# Editing an antibody against a Moorena IraD/Gp25-like protein

The target was an IraD/Gp25-like domain-containing protein from Moorena.

Target sequence: MQLVFSPNSEELSTAVQFLVQGSLQQWLGELIQVERVEVKSEDTKLRVTVQYVIRRNQQRQVTEFERGL

Starting Fv, with heavy (HC) and light (LC) chains each numbered sequentially: VH: EVQLQQSGPELVKPGASVKISCKASGYTFTDYNMNWVKQSPEKSLEWIGEMFIGLELATYNQNFKAKATLTVDQSSSTAYMQLKSLTSEDSAVYYCARKLSSDDGDVDLFLDVWGTGTTVTVSS VL: DIQMTQSPASLSASVGATVTITCRTSENVHDALAWYQQRQGKSPQLLVYAASKLADGVPSRFSGSGSGTQYSLKINSLQSEDVARYYCQHGDVTKITFGGGTQLEIK

A model of the two together, with the target as the first chain:
Amino acid sequence: MQLVFSPNSEELSTAVQFLVQGSLQQWLGELIQVERVEVKSEDTKLRVTVQYVIRRNQQRQVTEFERGL
Amino acid sequence: EVQLQQSGPELVKPGASVKISCKASGYTFTDYNMNWVKQSPEKSLEWIGEMFIGLELATYNQNFKAKATLTVDQSSSTAYMQLKSLTSEDSAVYYCARKLSSDDGDVDLFLDVWGTGTTVTVSS
Amino acid sequence: DIQMTQSPASLSASVGATVTITCRTSENVHDALAWYQQRQGKSPQLLVYAASKLADGVPSRFSGSGSGTQYSLKINSLQSEDVARYYCQHGDVTKITFGGGTQLEIK
Repeated sequence: MQLVFSPNSEELSTAVQFLVQGSLQQWLGELIQVERVEVKSEDTKLRVTVQYVIRRNQQRQVTEFERGL
Repeated sequence: EVQLQQSGPELVKPGASVKISCKASGYTFTDYNMNWVKQSPEKSLEWIGEMFIGLELATYNQNFKAKATLTVDQSSSTAYMQLKSLTSEDSAVYYCARKLSSDDGDVDLFLDVWGTGTTVTVSS
Repeated sequence: DIQMTQSPASLSASVGATVTITCRTSENVHDALAWYQQRQGKSPQLLVYAASKLADGVPSRFSGSGSGTQYSLKINSLQSEDVARYYCQHGDVTKITFGGGTQLEIK
């Protein structure tokens, strides 16, 4: 049992931002440097926007992810 | 032995939807990301999207954002792809594929285990 | 987006020959390039990753090389079981792109 709260809460969205940033940096840290994670809830899904630098070529990118609610 | 077993072939009519399953075994499901790839009858390969299993976050090739939806059931070690509004151009073999993982960061960009493939045929 | 140009589209060679398949990329991919083999009726299998590293269980007659925008897969001492379609692939963290493929036949 991890989270029982609705991801639509602003306080939960802030907590999810830090969790996702930490998890992505741990999961992908040898490939990217995470710079920013922004989380927005939209009706039936969670939209996660990640700004990062790819270590291999030093390119900064922004990628959008989705999660169903 | 690491295996990705996909659901069987689908024969469907235009406008329908299909949901393809990919059941993983032989490894810790949440430690790897799952990718989906389309192989056309002309044998071209197109990347559809990636599911970050542990986070249940998906990202998509822009060309497939309106077509595909990726989901996962961690308790059954199964990834899913739903394709909607099917047309004859969606007739293809669809693969799930796991990313290669190691301490060497180079290897996280490549697909080391591929599923058995699911043939989708859209006909009138 | 990175464009991948794989050549030749098909080739035919005798058992024992050495063949080379090439993959050109529209920009430097910094060795983020893999090669796959797909035998007829089977799923693709990883042969080479990171431009030159052999995947586990791949015979040493296969080798990858190249850098920058040009990469090659070389098959020495071609065997009949090497009849397959071969693909190059580039990946960054969140996007994967494939070459058009090369069909290899035995003549």

All structures and binding outcomes here were computed, and none was tested by experiment.

## CDR-H2 and the target's helix and strand

Design 1 combined HC L57I, A58S and S102G. HC L57 had rested on target V20, V48 and F65, HC A58 had paired backbones with target E66, and HC S102 had made no lasting contact. For binding to the target, the set was predicted to be beneficial, and it became the parent for further edits. HC I57 lay against target F65 and R67, HC S58 kept the pairing, and HC Y60 gained a hydrogen bond to target E66. A better seat along this strand may explain the gain, though no edit was isolated.

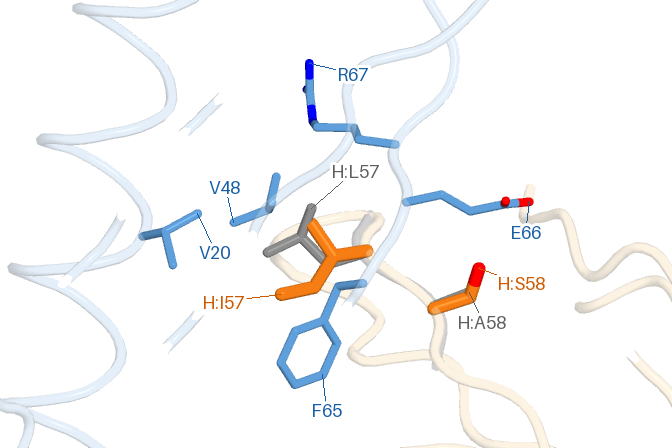
HC L57I and A58S near target V20, V48, F65, E66 and R67, with old side chains gray, new ones orange and target residues blue. In every panel, a dashed line is a polar contact in that particular model; the discussion ignores those that don't recur across predictions.

Design 2 made HC L55D, T59S and D103S. HC L55 had covered target L19, S23 and L24 and hydrogen-bonded to R67 through backbone. HC T59 had bonded to target E64's backbone and touched F65, while HC D103 had grazed target E30. In predicted binding, the parent held a large advantage. HC D55 hydrogen-bonded to target S23 and W27 but left the leucines and R67, and HC S59 lost the E64 bond. Placing a charge on a greasy helix face was probably costly.

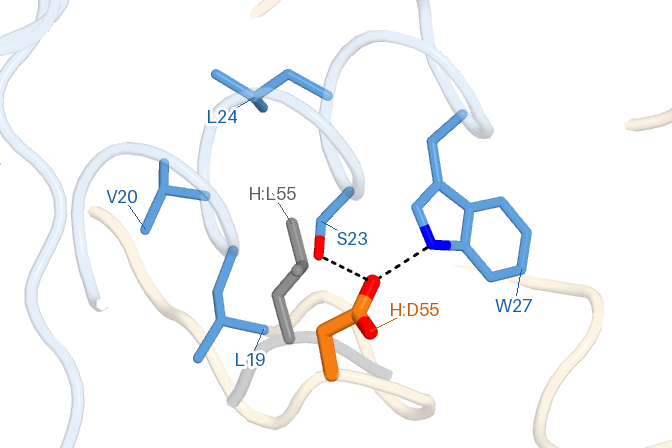
HC L55D beside target L19, V20, S23, L24 and W27.

Design 3 introduced HC I57F and F110Y with LC T94S. HC I57 had contacted target F65 and R67, HC F110 had no steady partner, and LC T94 had hydrogen-bonded to target Y52 and T63. The modelled effect on binding was detrimental. HC F57 reached further, to target M1, V20, L24 and V48, but HC F52 lost L24 and HC L55 lost L19. LC S94 kept its bonds but stopped packing against T63. The ring may have crowded its neighbours.

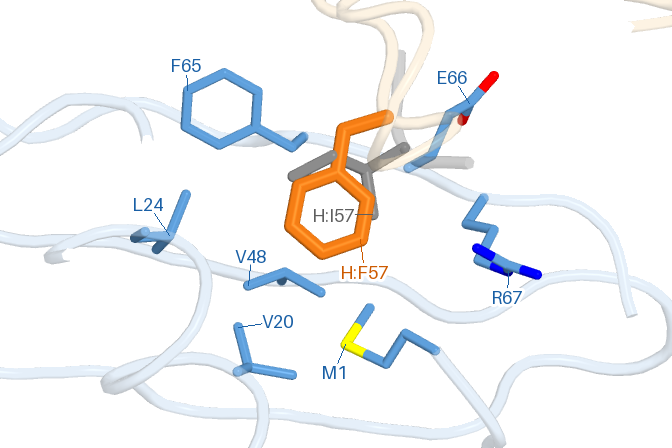
HC I57F among target M1, V20, L24, V48, F65 and R67.

Design 4 joined HC L55Q, at the leucine on the target's helix, to LC D31E and V93T. LC D31 had brushed target R56, and LC V93 had sat on target L31 and I32. This was likely a setback for binding. The antibody shifted, leaving HC Q55 against target G22 and LC T93 against W27 and Y52, and the bonds to target E64 and E66 from HC T59 and Y60 disappeared. Making two hydrophobic anchors polar plausibly unseated it.

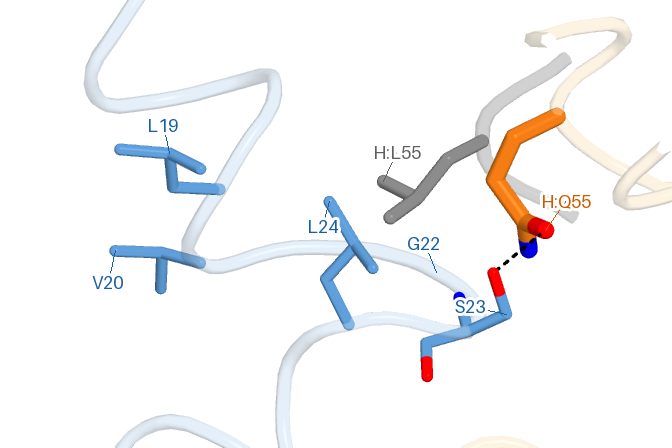
HC L55Q near target L19, G22, S23 and L24.

## Around target R56 and back to CDR-H2

Design 5 made only HC L109V, in CDR-H3, where the leucine had just reached target R56. For binding, the edit was predicted to be very harmful. HC V109 held no stable contact, the salt bridge to R56 passed from HC D106 to D108, and HC D108 left target L31. These changes hardly explain so large a loss, but the shorter, branched side chain may have reshaped the loop.

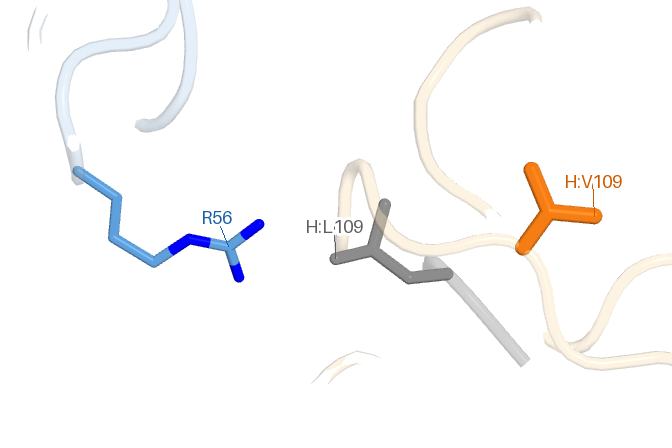
HC L109V with target R56.

Design 6 carried HC G54A and L55I with LC H30Y. HC G54 had lacked a steady contact, HC L55 had lain on target L19, S23 and L24, and LC H30 had leaned on target R56. The predicted advantage went to the variant, which became the parent. HC I55 covered target L19, V20 and S23 and kept the R67 bond, while LC Y30 spanned target R56 and N57, although HC D106 lost its salt bridge. Keeping HC 55 hydrophobic and enlarging the LC 30 ring could both have helped.

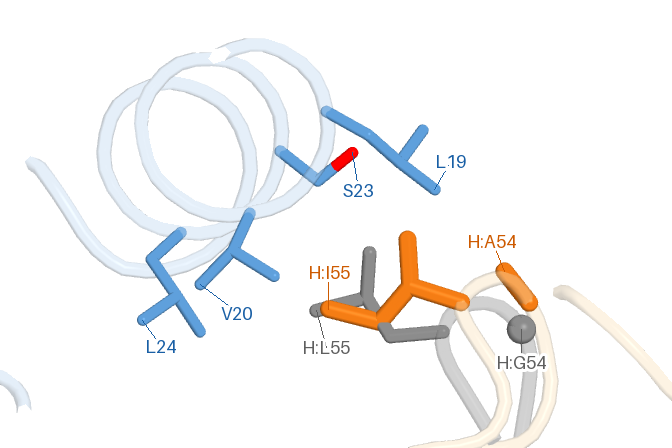
HC L55I and G54A beside target L19, V20, S23 and L24.

Design 7 tried LC A32M, at an alanine that had skimmed target R56. The edit was computed to be neutral for binding and was not kept. The methionine packed against R56, but offered nothing to its charge, perhaps explaining the lack of benefit.

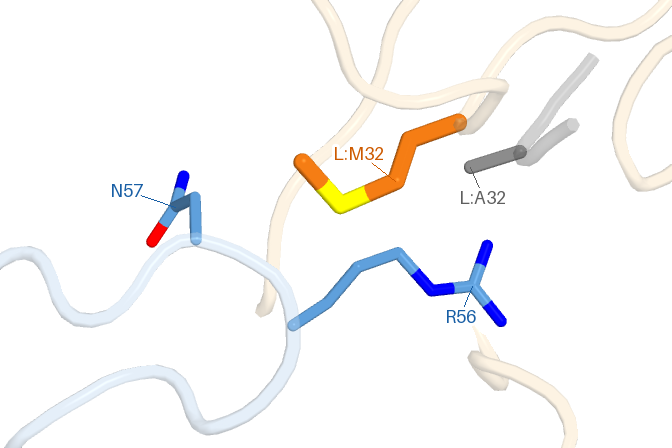
LC A32M near target R56 and N57.

Design 8 made LC D92G, where the aspartate had only grazed target I54. It was likely a wash for binding, and the parent stayed. The glycine had no lasting contact, suggesting that the side chain had contributed little.

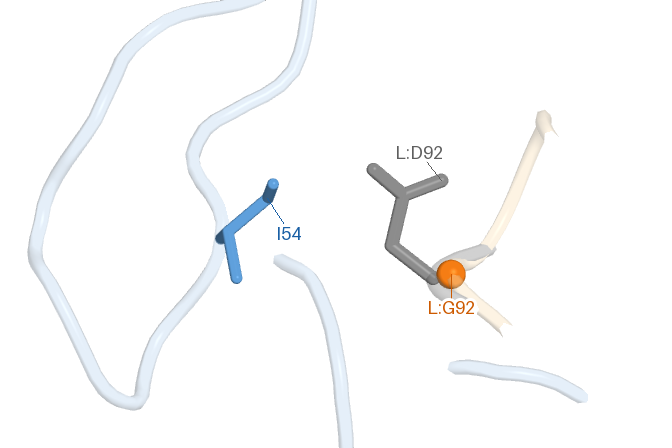
LC D92G with target I54.

Design 9 combined HC E56W, I57L and S58N. HC E56 had brushed target E66 and R67, HC I57 now contacted V20, F65 and R67, and HC S58 had paired with E66. The set was predicted to harm binding. HC W56 lay against R67 and HC N58 preserved the pairing, but HC L57 retained only F65 and HC Y60 lost its E66 bond. A looser fit along the strand may have outweighed the tryptophan's contact.

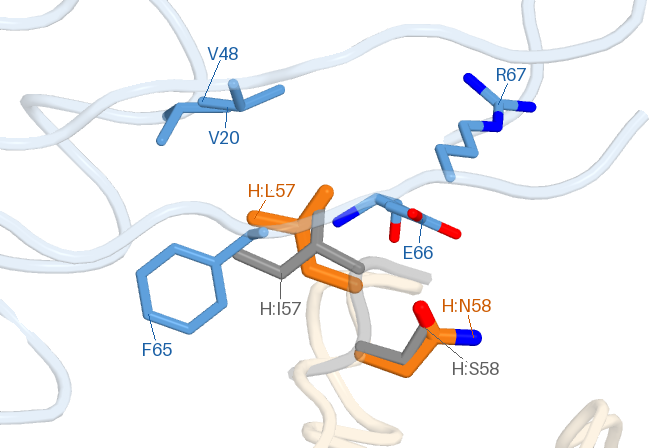
HC I57L and S58N near target V20, F65, E66 and R67.

Design 10 made LC A32D alone, again replacing the alanine at the edge of target R56. Against the parent, predicted binding favored the variant, and the edit was carried forward. LC D32 formed a salt bridge with R56, and LC V93 and T94 settled against target Y52, though LC Y30 left N57. Since methionine had made no difference here, complementary charge was the probable cause.

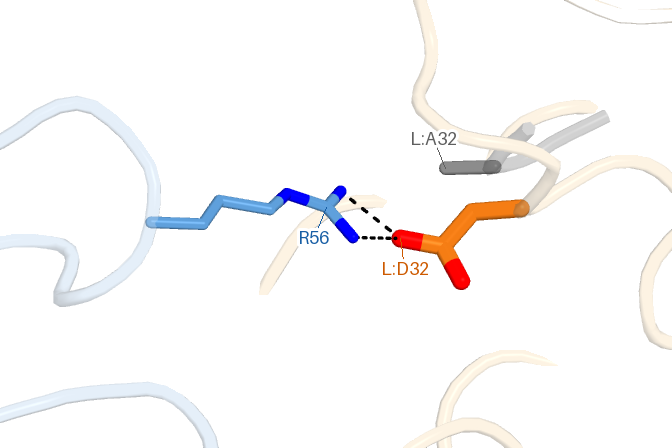
LC A32D beside target R56.

## The light-chain loops and CDR-H2

Design 11 brought together HC I57F and LC V93P and T94S. HC I57 had touched target V20, F65 and R67. LC V93 had nestled among target L28, L31, I32 and Y52, and LC T94 had hydrogen-bonded to Y52 and rested on T63. The modelled effect on binding was strongly detrimental. HC F57 reached toward target V16, L46 and V48, but HC A54 and I55 lost target W27. LC P93 gave up L31, and LC S94 kept only a backbone bond to Y52. Both chains appeared to have lost useful packing.

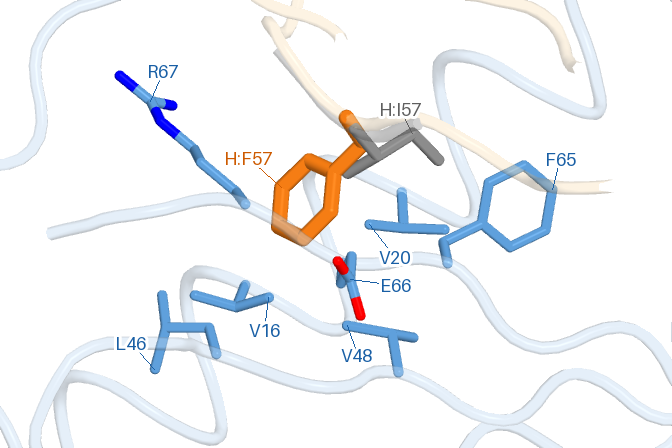
HC I57F among target V16, V20, L46, V48, F65 and R67.

Design 12 made HC E56R with LC Y30W and D32Q. HC E56 had skimmed target E66 and R67, LC Y30 had leaned on target R56, and LC D32 had paired with its charge. This was likely a step back for binding. HC R56 remained peripheral and LC W30 contacted target R56 and N57, but LC Q32 scarcely reached the arginine, and CDR-H2 lost its packing on target W27. The missing salt bridge probably contributed.

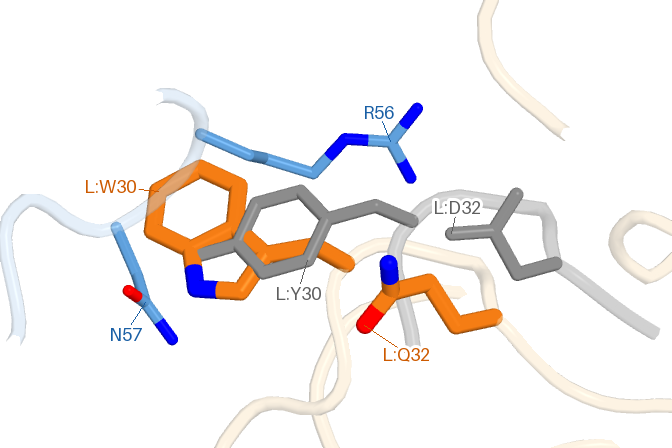
LC Y30W and D32Q near target R56 and N57.

Design 13 tried LC V29I, at a valine in marginal contact with target R56. The edit was predicted to be inconsequential for binding and was dropped. Isoleucine was equally marginal, so its extra carbon apparently added nothing.

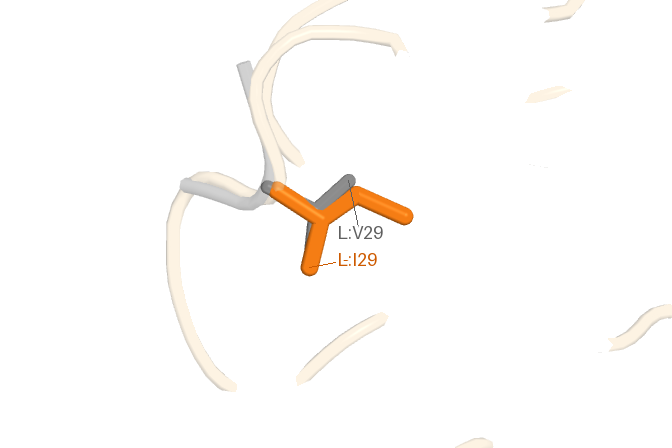
LC V29I, with no target residue close enough to be drawn.

Design 14 combined HC I57F with LC Y30K and T94M. The old residues had engaged target V20, F65 and R67, target R56, and target Y52 and T63, respectively. Predicted binding favored the parent by a wide margin. The binding orientation changed, and HC F57 took up target L24 while HC F52 lost L24 and W27. LC K30 left target R56, possibly repelled, and LC M94 lost the Y52 hydrogen bond. Every design with HC F57 also altered LC T94, so their costs could not be separated.

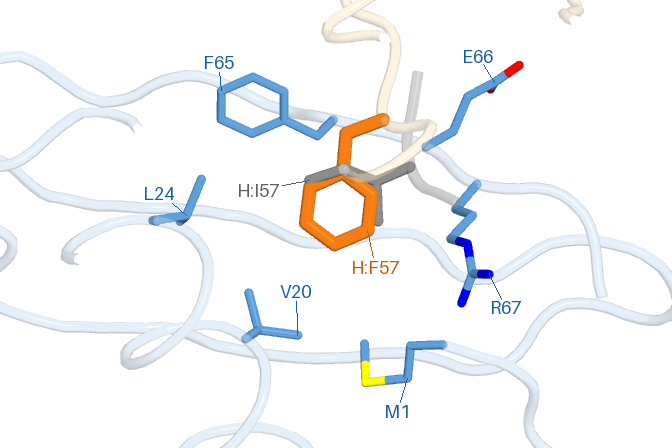
HC I57F near target V20, L24, F65 and R67.

Design 15 introduced LC V29K, Y30L and T94I. LC V29 had grazed target R56, LC Y30 had rested on it, and LC T94 had bonded to target Y52. The computed effect on binding was severely detrimental. LC K29 made a backbone bond with target N57, LC L30 moved to I54, and LC I94 touched T63 and F65 without the Y52 bond. The salt bridge to R56 passed from LC D32 to D31. Losing both the ring and the hydroxyl may have displaced these loops.

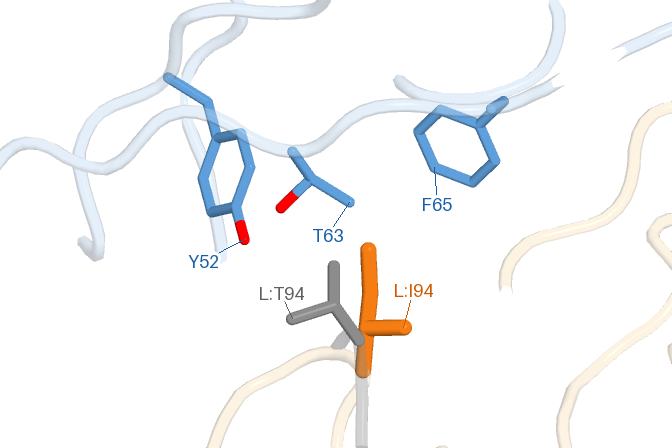
LC T94I beside target Y52, T63 and F65.

## The interface as a whole

Design 10 was the best overall, with a confidently modelled interface and far better predicted binding than the start. It carried HC G54A, L55I, L57I, A58S and S102G, and LC H30Y and A32D.

Final sequence: VH: EVQLQQSGPELVKPGASVKISCKASGYTFTDYNMNWVKQSPEKSLEWIGEMFIAIEISTYNQNFKAKATLTVDQSSSTAYMQLKSLTSEDSAVYYCARKLSGDDGDVDLFLDVWGTGTTVTVSS VL: DIQMTQSPASLSASVGATVTITCRTSENVYDDLAWYQQRQGKSPQLLVYAASKLADGVPSRFSGSGSGTQYSLKINSLQSEDVARYYCQHGDVTKITFGGGTQLEIK

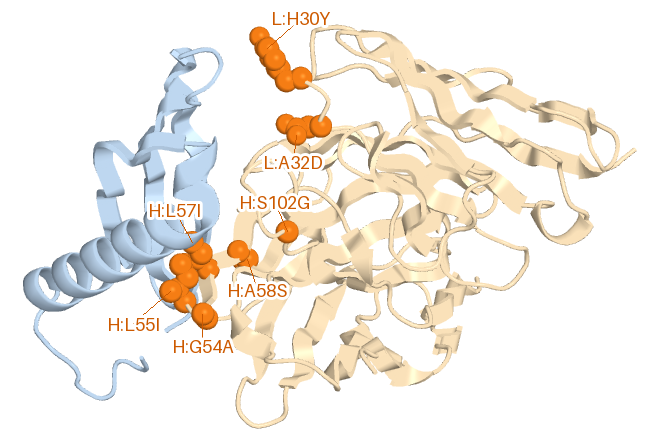
The final complex, with the target pale blue, the binder pale orange and side chains differing from the start as orange spheres.

The predictions favored hydrophobic cover for the target's L19–W27 helix face, supplied by HC F52, A54 and I55, with HC I57 spanning target V20, F65 and R67. Along target E64–E66 they favored hydrogen bonds, from HC T59, the HC S58 backbone and HC Y60. Target L31 was covered by HC L109 and LC V93, and target Y52 suited the small, hydroxyl-bearing LC T94. At target R56, the clearest preference was an acid at LC 32, alongside an aromatic ring at LC 30.

The predictions argued against shortening HC L109 to valine. With less certainty, because the edits came in groups, they also disfavored polar residues at HC 55, phenylalanine at HC 57, replacing LC V93 or T94, and lysines near target R56.